# Nanobody mutations at the surface of a putative phage abortive infection protein

The target is a putative phage abortive infection protein from Enterobacteriaceae.

Target sequence: MNREQKLSHYYRFVYNLLKFIDGSNLSDVHKKKYVNILRAQLSDYELLMLFYNGQSPKGKKFIFYFEKYSLLDNLPVNKLIFKIHVVFCEKSAWGDNDEALRYFPQTD

Starting nanobody, numbered sequentially along the chain: QVQLVESGGGLVQPGGRLRLSCAASGFLGGIKIIQWYRQSPGTERELVAAISVRTDSTDYGDSVKGRFTISRDNAKTTVYLEMNSLKPEDTATYYCSALTRYGDYWGRGTQVTVSS

The two are predicted to dock like this:
Amino acid sequence: MNREQKLSHYYRFVYNLLKFIDGSNLSDVHKKKYVNILRAQLSDYELLMLFYNGQSPKGKKFIFYFEKYSLLDNLPVNKLIFKIHVVFCEKSAWGDNDEALRYFPQTD
Amino acid sequence: QVQLVESGGGLVQPGGRLRLSCAASGFLGGIKIIQWYRQSPGTERELVAAISVRTDSTDYGDSVKGRFTISRDNAKTTVYLEMNSLKPEDTATYYCSALTRYGDYWGRGTQVTVSS
């Protein structure tokens, strides 16, 4: 199994964990807590790879969770290929990421 | 549901100028970013320039920064790539793409050849 196949299985595993937490009977506060624990296990590089994987047909399902749980809050914008790629996800994905928020209209 | 048509490619001498156009039609309200890519045979596609539809913010690849300019018309239906100081290494098929929440859309490409 090559690196791309191993990464594809890894992304599917992460997605299924997010789906399991999100679909549980937990309160929204507890769902966010467990999603944040999962987020803490991801390096900046892994989160960057998930972000760009979200631009593919197989990875676009991650966008829902990025936006619901503000998973890109701490993603370093200077590591993006183009900084304007921040607008691929809605503002909510970025939480309090001040650098990313500069690319969204102030009246929005 | 978005259609993109590139035009304006051609043969040009080094140091020359070209203006590429990407005409968009269909449902345009979902577009977030319009980008230009280029690809030479045997290479991976290279991201050249991008423009945010919502803010008109722009970004450029290092190899073209200062030489190329991406812009949109007032009707917001056409995106341009102004290419100045062209070099032989700019020779490629240039594609525009529109990134939306539901997928990306690609044009068929237009050939740019920079040669003496």

All structures and changes in binding described here come from computation, not experiment.

## Step 1: L99->V, T100->D and Y102->D

Three mutations alter the binder's CDR3. L99 packs against target F88, T100 has no stable contact, and Y102 grazes target K60.

The variant is a better predicted binder and becomes the parent for further mutation. V99 still meets F88, D100 finds no steady partner, and the D102 backbone hydrogen-bonds to K60. Added negative charge may suit the nearby lysine, though the three effects cannot be separated.

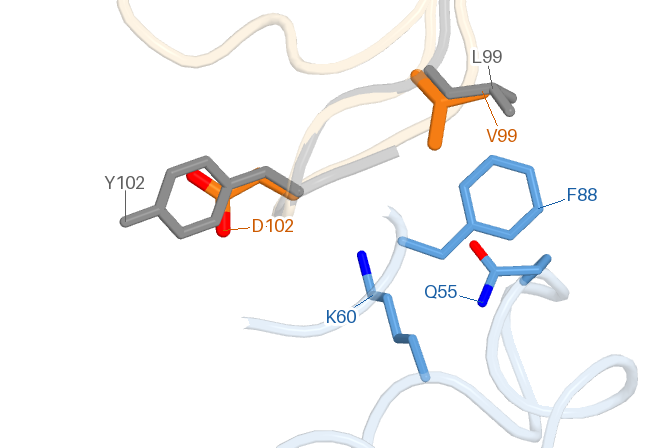
L99->V and Y102->D near target Q55, K60 and F88, with old side chains gray, new ones orange and target residues blue. The close-ups each come from a single predicted structure, whose polar contacts are dashed; some don't hold up in repeat predictions, and the text doesn't count them.

## Step 2: S57->N, V99->I and D104->S

In the binder's CDR2, S57 brushes target I84. In CDR3, V99 rests on target F88 and D104 has no lasting contact.

The combination is predicted to be tolerated without a clear gain, so the parent stays. N57 reaches target Y103, I99 keeps F88, and S104 remains unengaged. The effects may be small or may cancel.

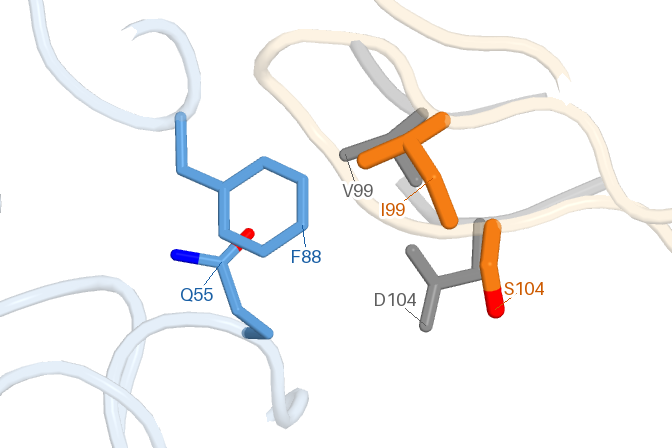
V99->I and D104->S with target Q55 and F88.

## Step 3: S57->F and D59->V

Both mutations make CDR2 more hydrophobic. Binder S57 lies at the edge of target I84, while D59 packs against target F82 and I84 and hydrogen-bonds to the backbone of K83.

The pair is predicted to weaken binding greatly and is dropped. No reliable complex emerges. Valine cannot form aspartate's side-chain hydrogen bond, a plausible cause, although the bulky F57 may contribute.

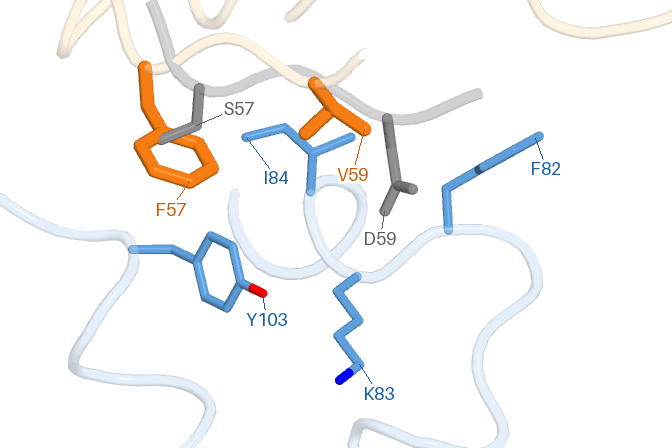
D59->V and S57->F beside target F82, K83, I84 and Y103.

## Step 4: A50->L

The methyl group of A50, in the binder's CDR2, sits against target F82 and I84.

Leucine is a far poorer predicted binder here, and alanine stays. The variant has no dependable placement on the target. Although the surroundings are hydrophobic, they probably leave too little room for a larger side chain.

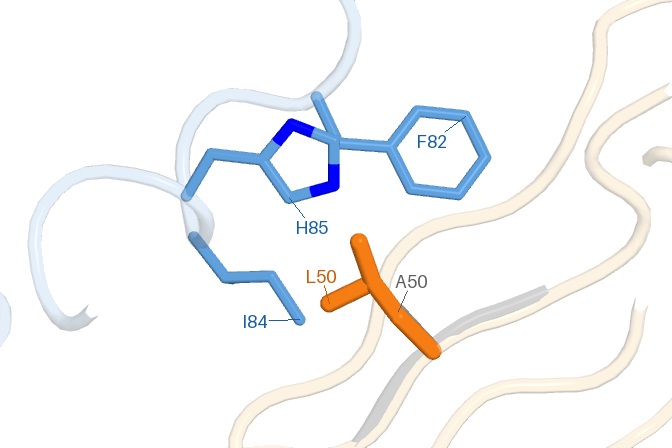
A50->L overlaid on the parent's pose, with target F82, I84 and H85.

## Step 5: D59->Q

This mutation lengthens and neutralizes binder D59, which lies against target F82 and I84 and bonds to the K83 backbone.

The change is expected to hurt severely and is not kept. Its binding mode is unresolved. Glutamine can form hydrogen bonds, so polarity alone seems insufficient: the target backbone probably calls for aspartate's short reach, its charge, or both.

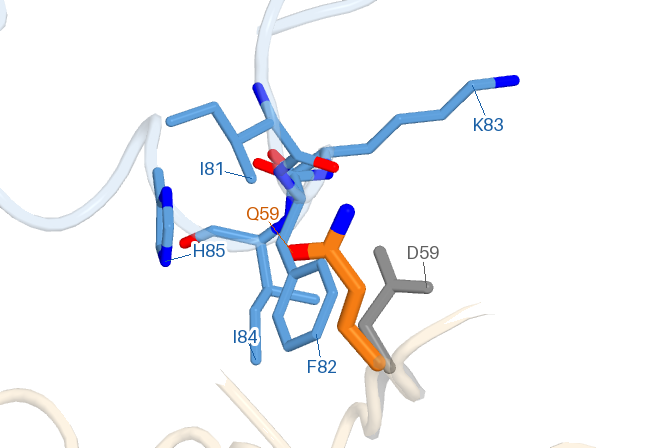
D59->Q overlaid on the parent's pose, with target I81 through H85.

## Step 6: K32->S and G103->L

K32, in the binder's CDR1, covers target V87 and F88 and forms a salt bridge with E90. G103, in CDR3, has no consistent contact.

The modelled interface improves, and both mutations are carried forward. S32 gives up the salt bridge but packs against V87 and hydrogen-bonds to its backbone. L103 only skims target K60, which now bonds to the binder's D100 backbone and pairs with its D104. A closer CDR1 fit or a better-seated CDR3 could explain the gain.

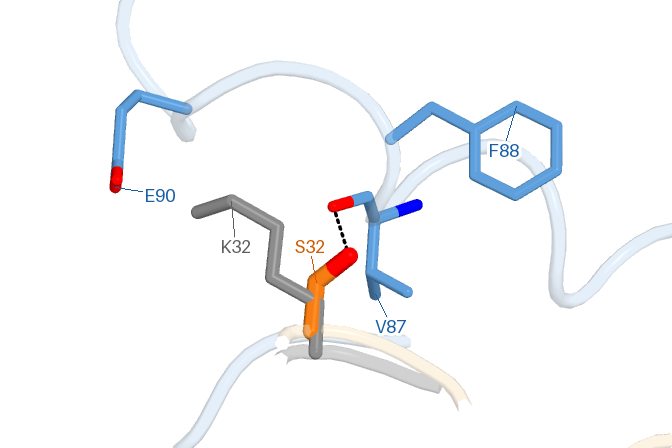
K32->S beside target V87, F88 and E90.

## Step 7: A50->P, T58->V and D102->T

In the binder's CDR2, A50 contacts target F82 and I84, and T58 lightly touches I84. D102, in CDR3, grazes target K60.

The set is predicted to be highly damaging and is discarded. Each new residue keeps its predecessor's contacts, but binder D59 loses its hydrogen bonds to the target's K83 and I84 backbone and its packing on I84. Proline may distort CDR2, though the other mutations could share responsibility.

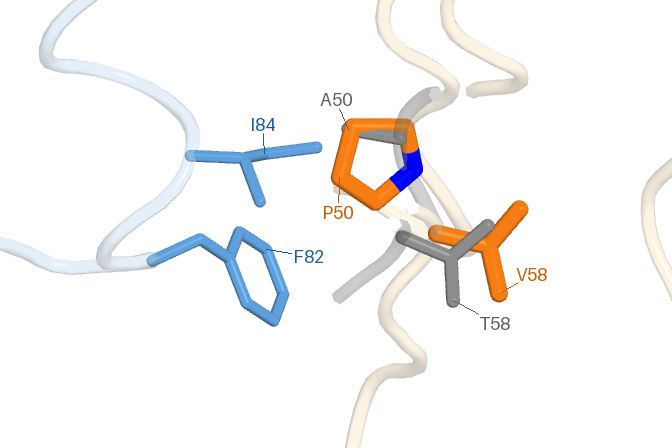
A50->P and T58->V with target F82 and I84.

## Step 8: T55->I and D104->W

Binder T55, in CDR2, rests on target P105, and binder D104, in CDR3, forms a salt bridge with target K60.

This variant is a much poorer predicted binder, leaving the parent in place. Its position on the target is uncertain. Tryptophan removes the charge pair, but since serine was tolerated there in step 2, before that pair formed, its bulk or the isoleucine may matter as much.

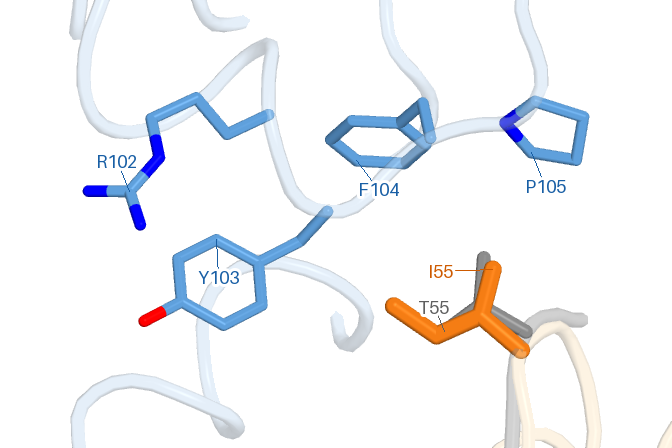
T55->I near target R102, Y103, F104 and P105.

## Step 9: S57->Q

Binder S57, in CDR2, makes only marginal contact with target I84.

Glutamine is predicted to strengthen binding, and the variant becomes the parent. Q57 packs against target Y103, and this added contact is the likely benefit. Asparagine reached the same ring in step 2 without a net gain, so glutamine's extra length may matter, or the accompanying mutations may have masked a benefit.

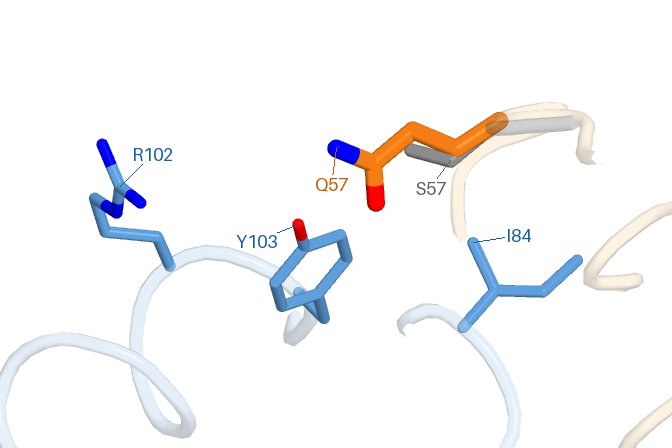
S57->Q with target I84, R102 and Y103.

## Step 10: Q57->G and R101->I

Binder Q57 lies against target Y103. R101, in CDR3, packs against I63 and forms a salt bridge with E67, both helical residues of the target.

Together the mutations are expected to hurt greatly, and neither is retained. No convincing complex is obtained. Glycine has no side chain to reach Y103 and isoleucine cannot pair with E67, so both losses may contribute.

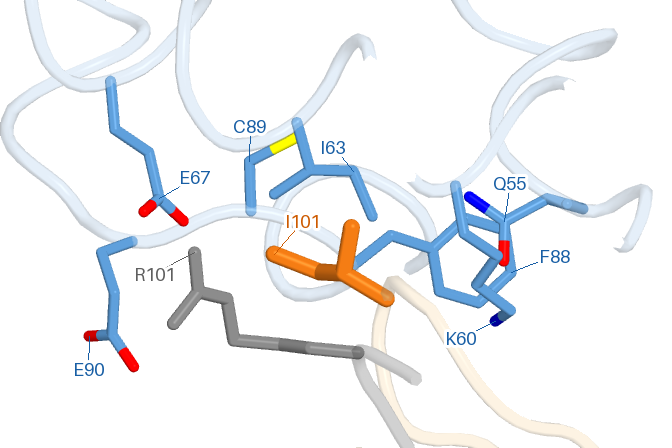
R101->I overlaid on the parent's pose, with target residues including K60, I63, E67 and F88.

## Step 11: A50->F and V99->L

Binder A50 fits against target F82 and I84, while binder V99 contacts target F88.

The pair is predicted to weaken binding sharply and is set aside. The variant cannot be placed reliably. Leucine occupied position 99 in the starting design and met F88 there, so crowding by F50 is the likelier cause, consistent with step 4.

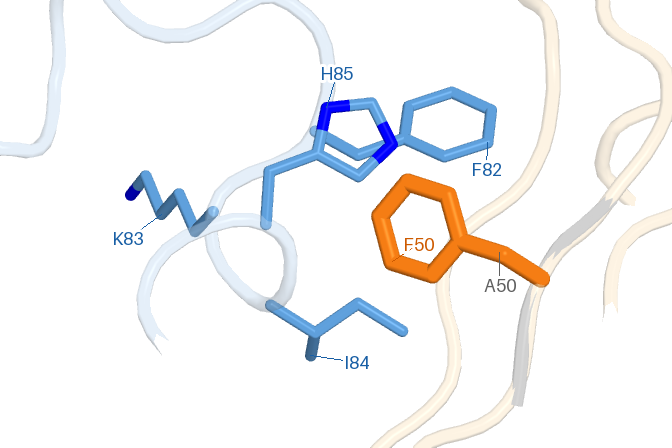
A50->F overlaid on the parent's pose, with target F82, K83, I84 and H85.

## Step 12: I33->V and D100->S

I33, in the binder's CDR1, spans target I84, H85, V87 and F88. D100, in CDR3, hydrogen-bonds through its backbone to target K60.

These mutations are predicted to be advantageous and pass into the parent. V33 retains only F88, and S100 preserves the backbone bond, which needs no particular side chain. The contacts do not explain the gain.

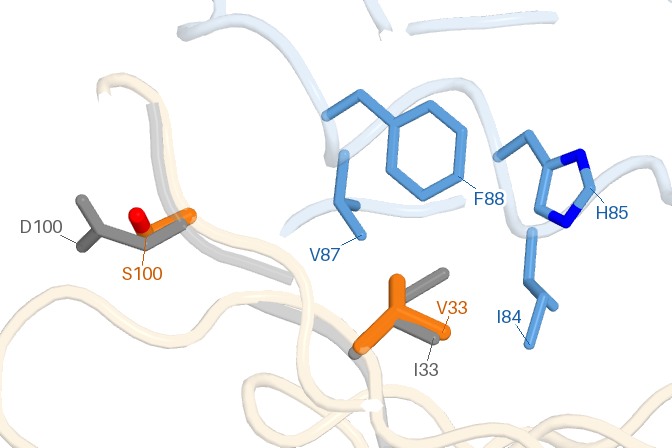
I33->V and D100->S, with target I84, H85, V87 and F88.

## Step 13: R54->S, D59->Y and L103->F

R54, in the binder's CDR2, packs against target V87, F104 and P105 and pairs with E90. Binder D59 contacts target F82 and I84 and bonds to the K83 and I84 backbone, while binder L103 skims target K60.

The modelled interface deteriorates badly, so the parent stands. The nanobody binds in a different orientation: S54 hydrogen-bonds to target G54, Q55 and K60, Y59 keeps only I84, and F103 brushes I81. Removing two polar anchors probably undoes the original arrangement.

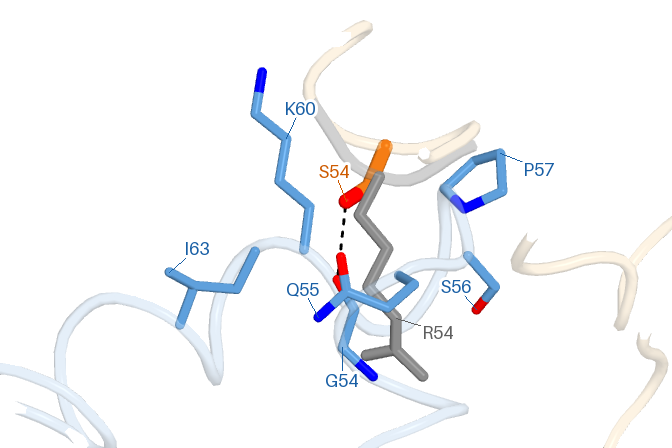
R54->S with the parent overlaid on the variant's pose, near target G54, Q55, S56 and K60.

## Step 14: S52->L

S52, in the binder's CDR2, sits just within reach of target I84 and V87.

Leucine is expected to hurt and is not adopted. L52 does pack against both residues, but binder R54 loses target V87 and E90, bonding instead to the Y103 backbone, and binder T55 leaves target P105. The added bulk apparently gains local contact by displacing its neighbors.

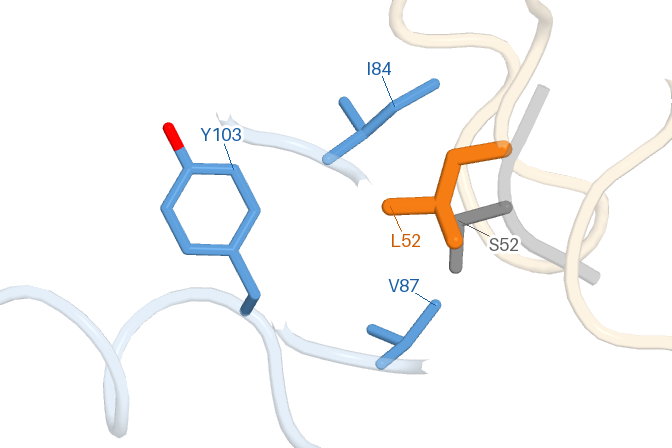
S52->L beside target I84, V87 and Y103.

## Step 15: S32->Q and T58->Q

Binder S32, in CDR1, rests on target V87, and binder T58, in CDR2, grazes target I84.

The result is a poorer predicted binder, and the parent is retained. Q32 packs against V87 and F88 and bonds to the V87 backbone, while Q58 remains peripheral. Nothing in these contacts accounts for the decline.

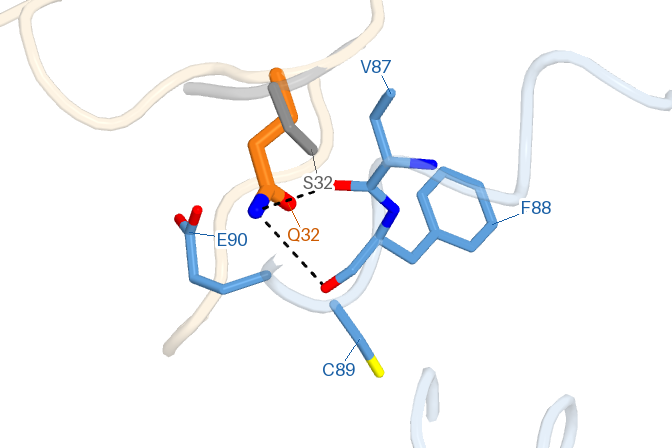
S32->Q with target V87, F88, C89 and E90.

## Step 16: R54->I and D59->L

Binder R54 lies across target V87, F104 and P105 and pairs with E90. Binder D59 packs against target F82 and I84 and bonds to the K83 and I84 backbone.

The double mutation is predicted to be severely damaging and goes no further. No trustworthy binding mode results. Hydrophobic side chains might preserve some packing, but cannot supply the salt bridge or hydrogen bonds, which probably explains the loss.

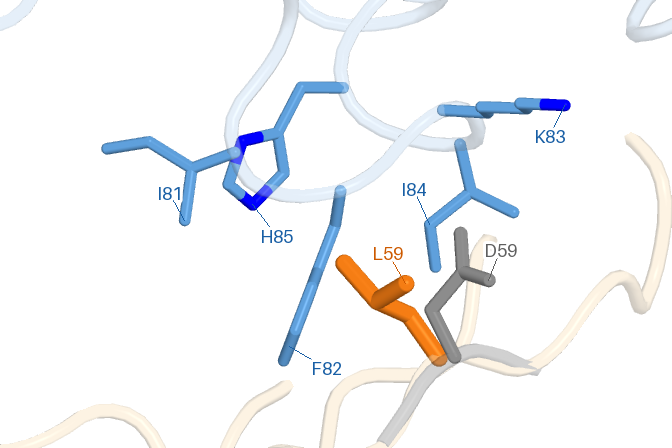
D59->L overlaid on the parent's pose, with target I81 through H85.

## Step 17: V33->I, Q35->R and D102->Y

In the binder's CDR1, V33 contacts target F88 and Q35 hydrogen-bonds to target H85. D102, in CDR3, lightly touches target K60.

The trio is predicted to weaken binding substantially, and the parent is unchanged. The complex is poorly defined. Because I33 and Y102 restore starting residues, suspicion falls on R35, whose length and charge may not suit H85.

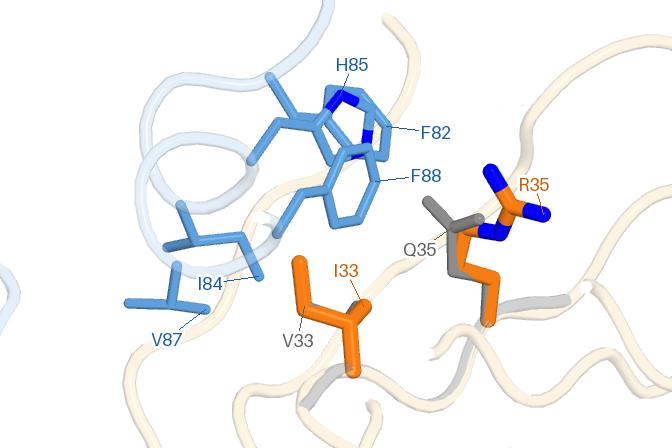
V33->I and Q35->R overlaid on the parent's pose, with target I84, H85, V87 and F88.

## Step 18: S32->D and V99->I

Binder S32 and V99 rest on adjacent target residues, V87 and F88 respectively.

The modelled interface deteriorates markedly, and neither mutation is kept. Both contacts persist and framework L47 gains target I81, but binder D59 stops packing against target I84, and S100 and D104 lose target K60. Since I99 was tolerated in step 2, a charge beside hydrophobic V87 is the more plausible cause.

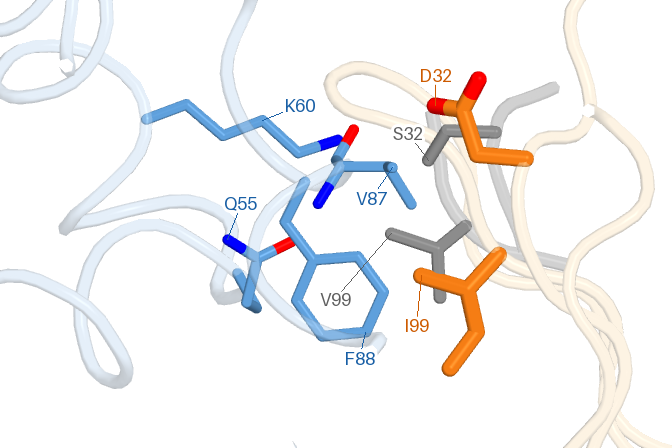
V99->I and S32->D with target Q55, K60, V87 and F88.

## Step 19: V33->L and A50->Y

Binder V33 packs against target F88, and binder A50 against target F82 and I84.

This variant is a far poorer predicted binder and is discarded. The nanobody shifts, placing L33 on target F64, E67 and K68 and Y50 on F64. Binder R54 gains bonds to the target's V87 and C89 backbone, but S32, Q35 and L47 lose target V87, H85 and F82 respectively. Bulk at position 50 again seems incompatible with the original fit.

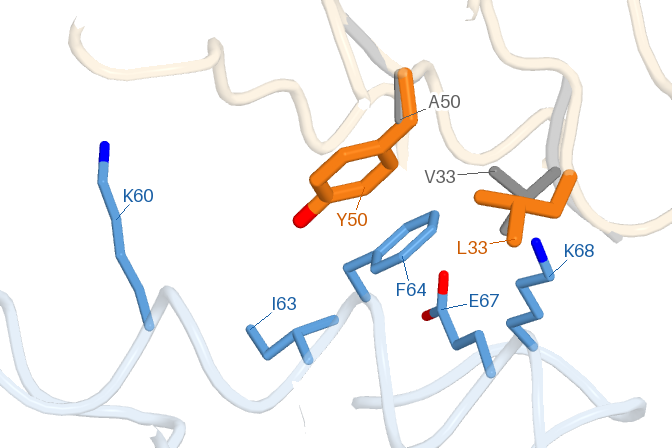
A50->Y and V33->L with the parent overlaid on the variant's pose, near target F64, E67 and K68.

## What the target wants from a binder

The best design is that of step 12, a far better predicted binder than the start, with a confidently modelled interface. It carries K32->S, I33->V, S57->Q, L99->V, T100->S, Y102->D and G103->L.

Final sequence: QVQLVESGGGLVQPGGRLRLSCAASGFLGGISVIQWYRQSPGTERELVAAISVRTDQTDYGDSVKGRFTISRDNAKTTVYLEMNSLKPEDTATYYCSAVSRDLDYWGRGTQVTVSS

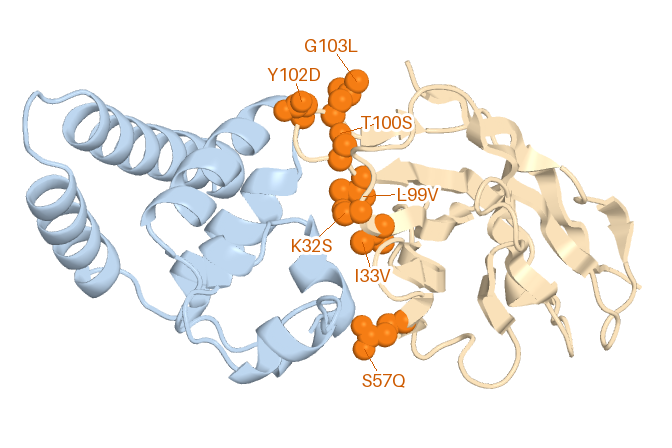
The final complex, with the target pale blue, the binder pale orange and side chains that differ from the start as orange spheres.

The predictions favor a close fit along the target stretch from F82 to F88. Binder A50 and L47 meet F82, Q35 bonds to H85, and D59 holds the K83 and I84 backbone. Every variant replacing A50 or D59 fares far worse, including a single mutation at each. Compact binder residues are also favored nearby: serine at 32 and 52, and valine at 33 and 99 against target F88, although only position 52 is tested alone.

Around this core, the predictions favor longer polar or charged side chains. Binder Q57 reaches target Y103, the only gain traced to one mutation, and T55 rests on target F104 and P105. Binder R54, R101 and D104 pair with target E90, E67 and K60 respectively, though these are changed only alongside other residues.

The predictions argue against enlarging binder position 50 or 52, replacing D59, and exchanging charged contacts for hydrophobic ones. Additional packing appears useful only when it leaves the neighboring contacts intact.